Q: The target is a TerD domain-containing protein from Nocardia.

Target sequence: MRKGTRLSFPLQNPDGTSPEHVAVSLGWDPSDQSLLVDFDGTVTPGTRFDLNSAALVFAGEVLVDTVYHEQLVSRDGAIAHSGDSPIGDGAGDNEVITVELGRLAPEVTSVIFLVTSYSGQSFAQIENAYLRLVDTTSGLEITRYLLSGGPHTGLAMGKLVRTPQCWYFLGIGEGIYAHHLAEAVPQMARYLP

Starting minibinder: MEYDFKNPKDAEEYFDQFDKEAPNKEVRYDMQVFFLRELAKGKDVQKTFDEMLELYKEYKKKQ

A: Every structure and outcome here is a prediction, with no binding measurement behind it.

Q: What does changing binder Lys9 to Gln, in helix 1, do?

A: The score is essentially unchanged, so the starting sequence remains the working design. Both side chains only graze target Tyr118, which suggests that the charge here matters little. Nearby, binder Glu12 moves its hydrogen bond from target Tyr118 to His180.

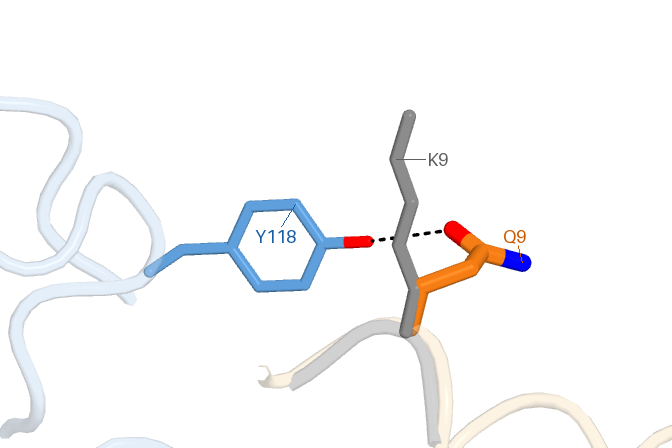
Lys9 to Gln beside target Tyr118, with the old side chain gray, the new one orange and target residues blue. Dashes in these pictures mark polar contacts in a single prediction; a bond that most other predictions lack is treated as absent in the text.

Q: How does Arg37 to Val, in the binder's helix 2, fare?

A: It is inferior by the score and is dropped. Arginine lies against target Val62 and hydrogen-bonds to the backbone of Leu63. Valine's side chain cannot make that bond, but the variant has no reliable predicted placement, so the cause is uncertain.

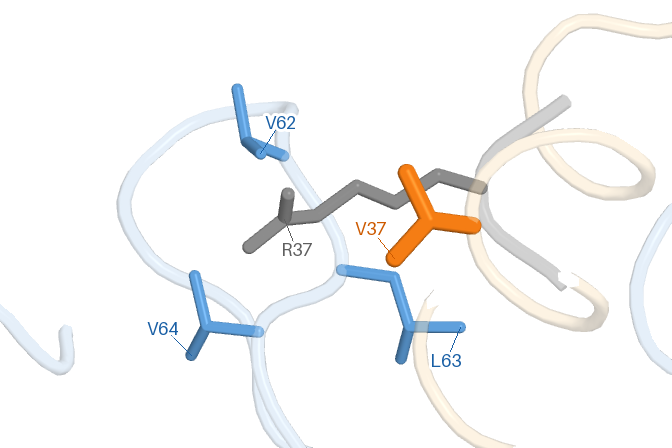
Arg37 to Val, with target Val62, Leu63 and Val64.

Q: And binder Pro8 to Phe, in helix 1?

A: By the score it is inferior, so proline stays. Pro8 rests against target Tyr118 and His179, whereas the variant cannot be placed with confidence. A large aromatic ring may not fit where the compact proline sits.

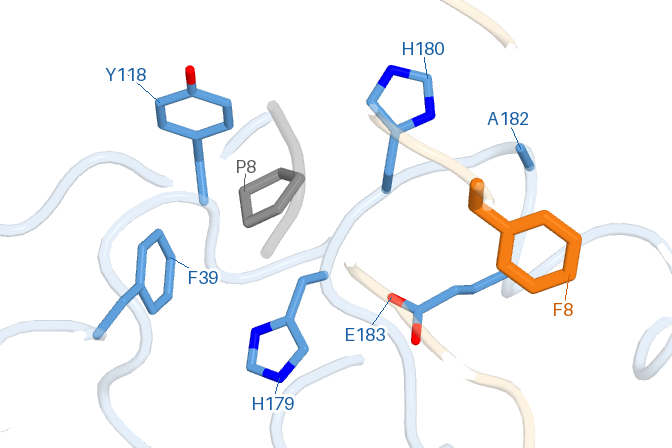
Pro8 to Phe, laid onto the earlier design's pose, near target Tyr118, His179 and His180.

Q: What comes of Ala40 to Ile, in binder helix 2?

A: This mutation is superior by the score and enters the working design. Alanine hardly reaches target Val185 and Pro186, while isoleucine settles against Phe58, Leu63 and Val185. The larger side chain probably helps by covering a hydrophobic patch that alanine leaves open.

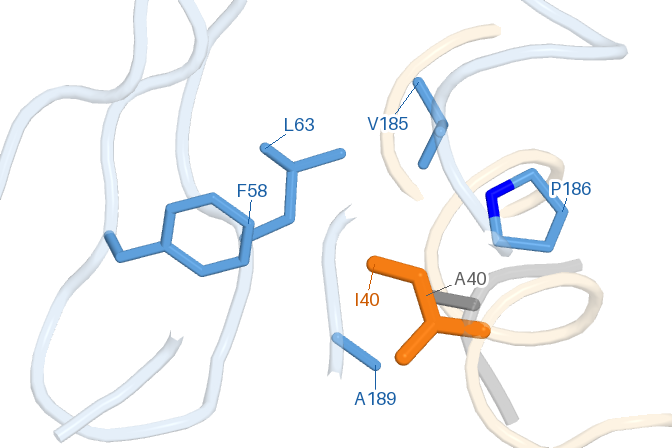
Ala40 to Ile among target Phe58, Leu63, Val185 and Pro186.

Q: What about Tyr29 to Arg, on the same helix?

A: The variant is superior by the score and becomes the working design. Arginine keeps tyrosine's contacts with target Gln71 and Arg75, and adds a salt bridge to Asp65 and a hydrogen bond to the Val73 backbone. These apparently outweigh the like charge of target Arg75 nearby. Binder Arg28 also gains a salt bridge to target Glu70.

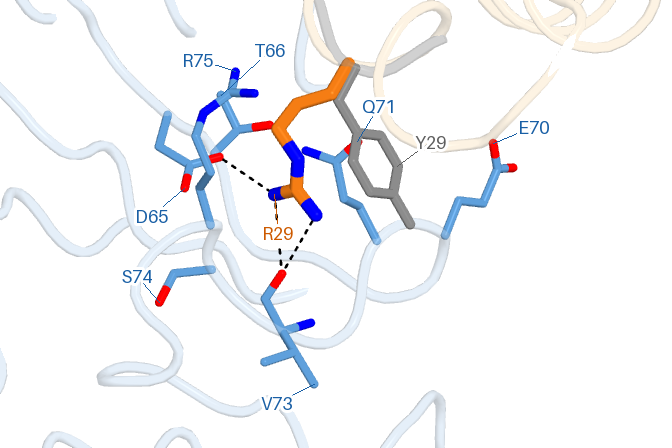
Tyr29 to Arg, with target Asp65, Gln71, Val73 and Arg75.

Q: This step combines binder Phe5 to Met in the opening loop, Glu12 to Lys in helix 1, and Arg37 to Gly. What happens?

A: The score stays about level, and none is kept. Met5 loses phenylalanine's contact with target Glu183. Lys12 touches target His180 in place of the hydrogen bond to Tyr118, and Gly37 only brushes target Leu63. Meanwhile, binder Arg28 and Arg29 find new hydrogen bonds. Gains may offset losses, but the mutations cannot be judged separately.

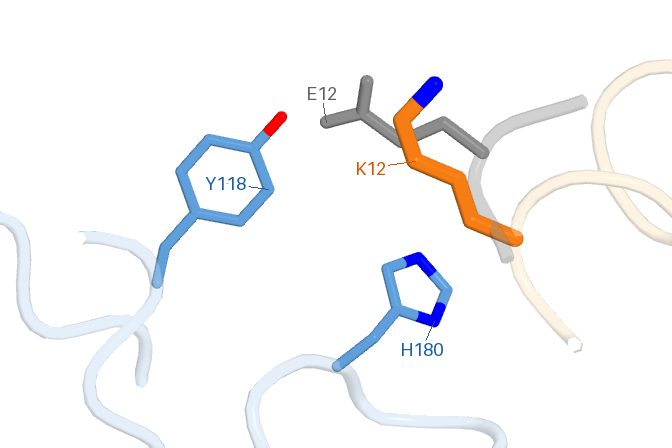
Glu12 to Lys, with target Tyr118 and His180.

Q: How about binder Phe15 to His in helix 1, with Arg28 to Asp and Arg37 to Trp in helix 2?

A: Together they are far inferior by the score and are discarded. No dependable pose emerges. In the working design, Phe15 touches target Tyr68, His180 and Ala182, Arg28 bonds to target Tyr68 and Glu70, and Arg37 bonds to the target's Leu63 backbone. Aspartate could turn the attraction to Glu70 into repulsion, though any of the three mutations may contribute.

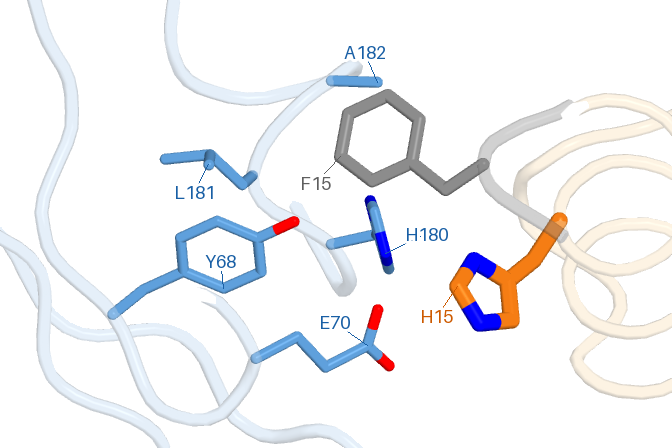
Phe15 to His, laid onto the earlier design's pose, near target Tyr68, Glu70 and His180.

Q: What does binder Phe5 to Trp do alone?

A: It roughly ties on the score, so phenylalanine remains. Where Phe5 touches target Glu183, tryptophan lies against target His180 and Ala182, and its backbone hydrogen-bonds to His180. Binder Phe15 loses its own contact with that histidine, so the larger ring may simply trade one interaction for another.

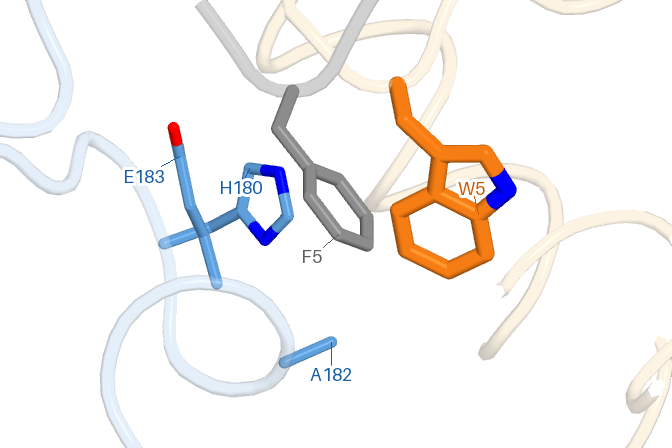
Phe5 to Trp, with target His180, Ala182 and Glu183.

Q: And Leu36 to Gln, in binder helix 2?

A: That is far inferior by the score and is not kept. Leucine nestles among target Leu63, Ala182 and Val185, while the glutamine variant has no trustworthy placement. Burying a polar amide on this hydrophobic patch is probably costly, since it would shed water without finding good hydrogen-bond partners.

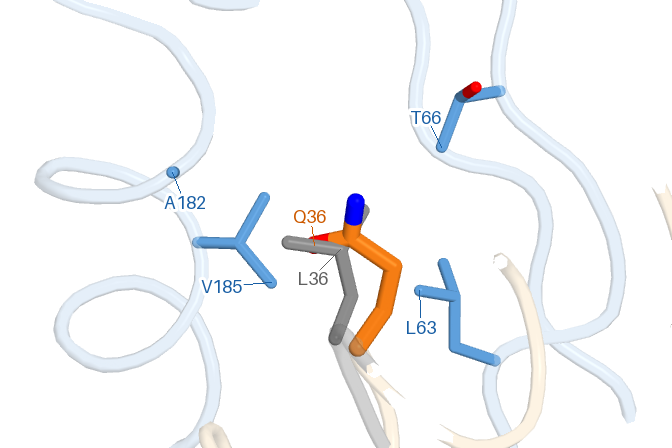
Leu36 to Gln, laid onto the earlier design's pose, near target Leu63, Ala182 and Val185.

Q: What if the mutation is Leu36 to Tyr?

A: The result is inferior by the score, and leucine stays. Tyrosine keeps the same target neighbors and adds Leu181, but binder Pro8 and Ala11 lose their contacts with target Tyr118, His179 and His180. Making room for the ring may disturb the seating of helix 1.

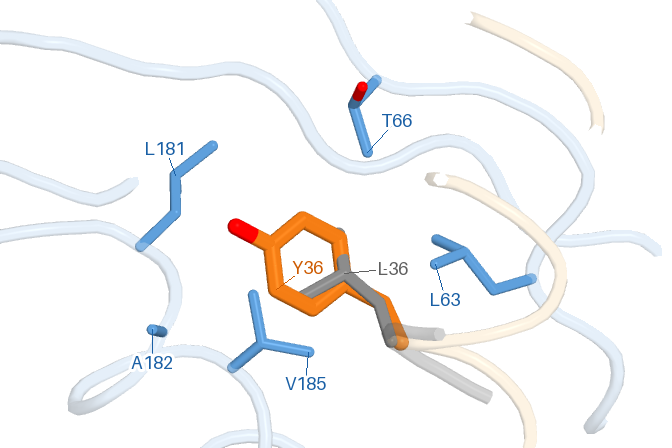
Leu36 to Tyr among target Leu63, Leu181, Ala182 and Val185.

Q: How does binder Arg37 to Trp do by itself?

A: It proves inferior by the score and is set aside. Tryptophan still touches target Val62 and Leu63 and also reaches Glu61, but the hydrogen bond to the Leu63 backbone disappears. As with valine, a hydrophobic side chain seems poorly suited here.

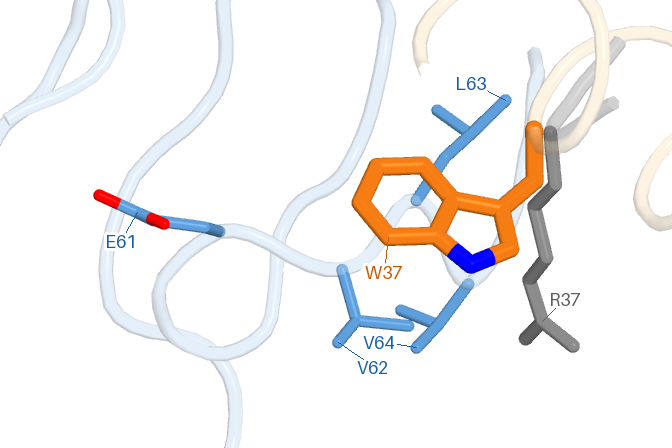
Arg37 to Trp, with target Glu61, Val62 and Leu63.

Q: What follows from binder Lys6 to Arg in the opening loop, plus Arg28 to His and Leu39 to Ile in helix 2?

A: By the score this set is far inferior, leaving the working design as it is. Position 6 exchanges a backbone hydrogen bond to target His179 for contact with Glu183, and Ile39 rests on target Pro186, which leucine only skims. His28 loses arginine's bonds to target Tyr68 and Glu70. That loss is a plausible cause, but this step does not isolate it.

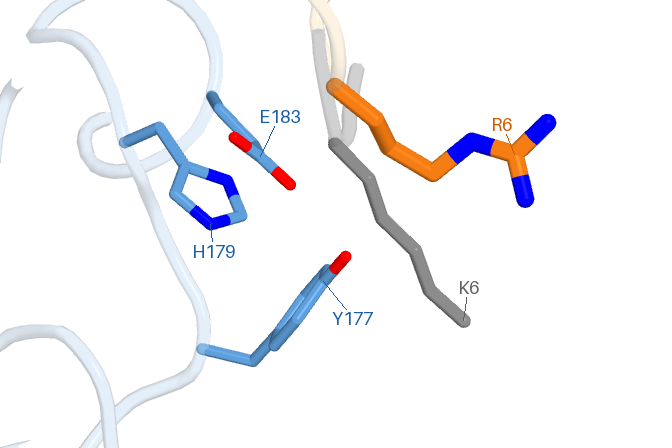
Lys6 to Arg, with target Tyr177, His179 and Glu183.

Q: What about binder Phe15 to Glu?

A: Glutamate is superior by the score and joins the working design. Phenylalanine simply leans on target Tyr68, His180 and Ala182, whereas glutamate hydrogen-bonds to Tyr68 and His180. Pairing with these polar rings seems worth the closeness of negatively charged target Glu70. Binder Phe5 and Tyr14 also gain contact with target His180, while binder Ala11 loses its packing there.

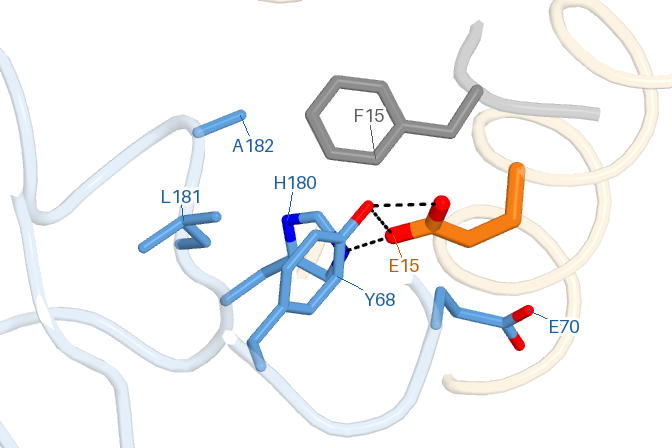
Phe15 to Glu, with target Tyr68, Glu70 and His180.

Q: And Glu21 to Asn, in binder helix 1?

A: The score hardly moves, and Glu21 is retained. Neither residue makes lasting contact with the target, which probably explains the indifference.

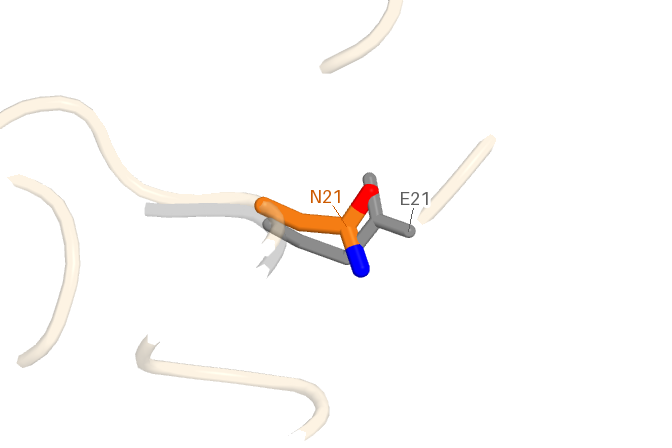
Glu21 to Asn, with no target residue close enough to draw.

Q: What does Ala11 to Gly, in that same helix, do?

A: It is far inferior by the score, so alanine is kept. Ala11 only grazes target His180, yet with glycine the binder adopts a different pose, in which the Gly11 backbone hydrogen-bonds to target Tyr177. So slight a contact hardly explains the result. Glycine may loosen the helix or the binder's internal packing.

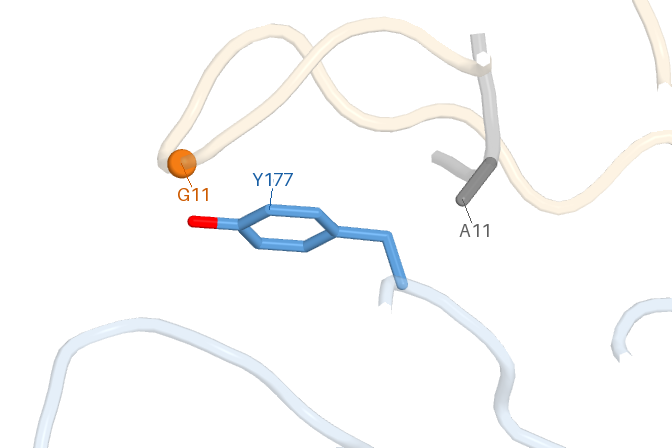
Ala11 to Gly near target Tyr177, with the old binder laid onto the new pose.

Q: How do binder Arg37 to Ser, Ile40 to Leu and, in a loop, Lys47 to Leu fare together?

A: The combination is superior by the score, and all three are carried forward. Ser37 gives up arginine's contact with target Val62 and its bond to Leu63. Leu40 keeps target Phe58 and Val185 and exchanges Leu63 for Ala189. Position 47 has no steady target contact before or after. Elsewhere, binder Arg28 gains a salt bridge to target Glu70 and binder Gln32 a hydrogen bond to target Thr66, while binder Asp30 loses its salt bridge to target Arg75. Helix 2 may sit more favorably, but no single mutation can take the credit.

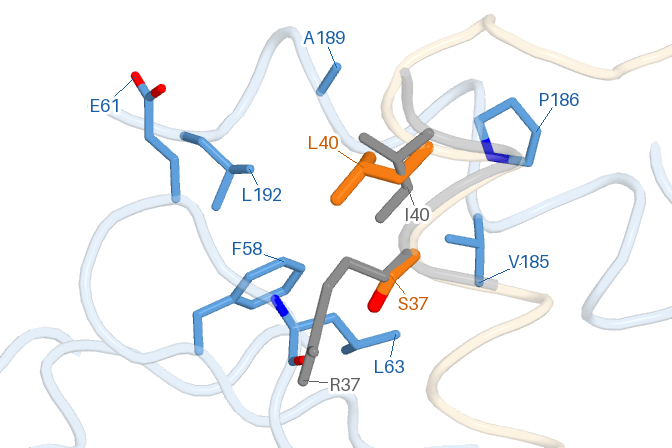
Ile40 to Leu and Arg37 to Ser, with target Phe58, Leu63, Val185 and Ala189.

Q: What happens with Gln32 to Asn, in binder helix 2?

A: The two are comparable by the score, so glutamine stays. The shorter asparagine keeps the hydrogen bond to target Tyr68, but loses the packing against it and the bond to Thr66. Binder Arg28 also loses its bond to target Tyr68. The amide's link to that tyrosine may be enough.

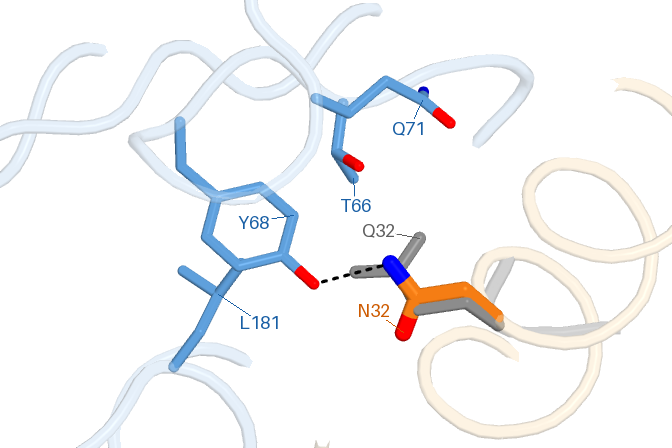
Gln32 to Asn, with target Thr66 and Tyr68.

Q: Which design is best overall?

A: The one carrying Phe15 to Glu, Tyr29 to Arg, Arg37 to Ser, Ala40 to Leu (by way of Ile) and Lys47 to Leu. It is far superior to the start by the score, and its interface is predicted with confidence.

Final sequence: MEYDFKNPKDAEEYEDQFDKEAPNKEVRRDMQVFFLSELLKGKDVQLTFDEMLELYKEYKKKQ

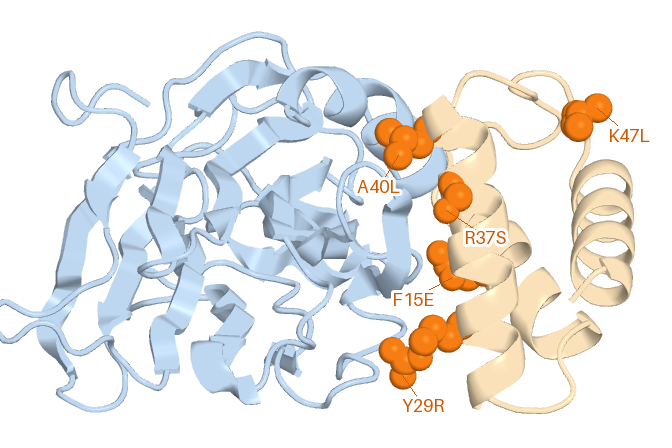
The final complex, with the target pale blue, the binder pale orange and side chains that differ from the start as orange spheres.

Q: What does this target want from a binder?

A: The predictions favor aliphatic side chains on the patch formed by target Phe58, Leu63, Leu181, Val185 and Ala189: leucine at binder position 36, and isoleucine or leucine at 40. Beside it they favor matched polar partners. Binder Glu15 bonds to target Tyr68 and His180, binder Arg29 pairs with target Asp65, and either amide at 32 reaches target Tyr68. Binder Arg28, facing target Glu70, looks worth keeping, though it is only ever replaced alongside other mutations.

The predictions disfavor glutamine or tyrosine at binder position 36, phenylalanine in place of Pro8, and glycine in place of Ala11. At 37 they disfavor valine and tryptophan but accept small residues, at least in combination with other changes.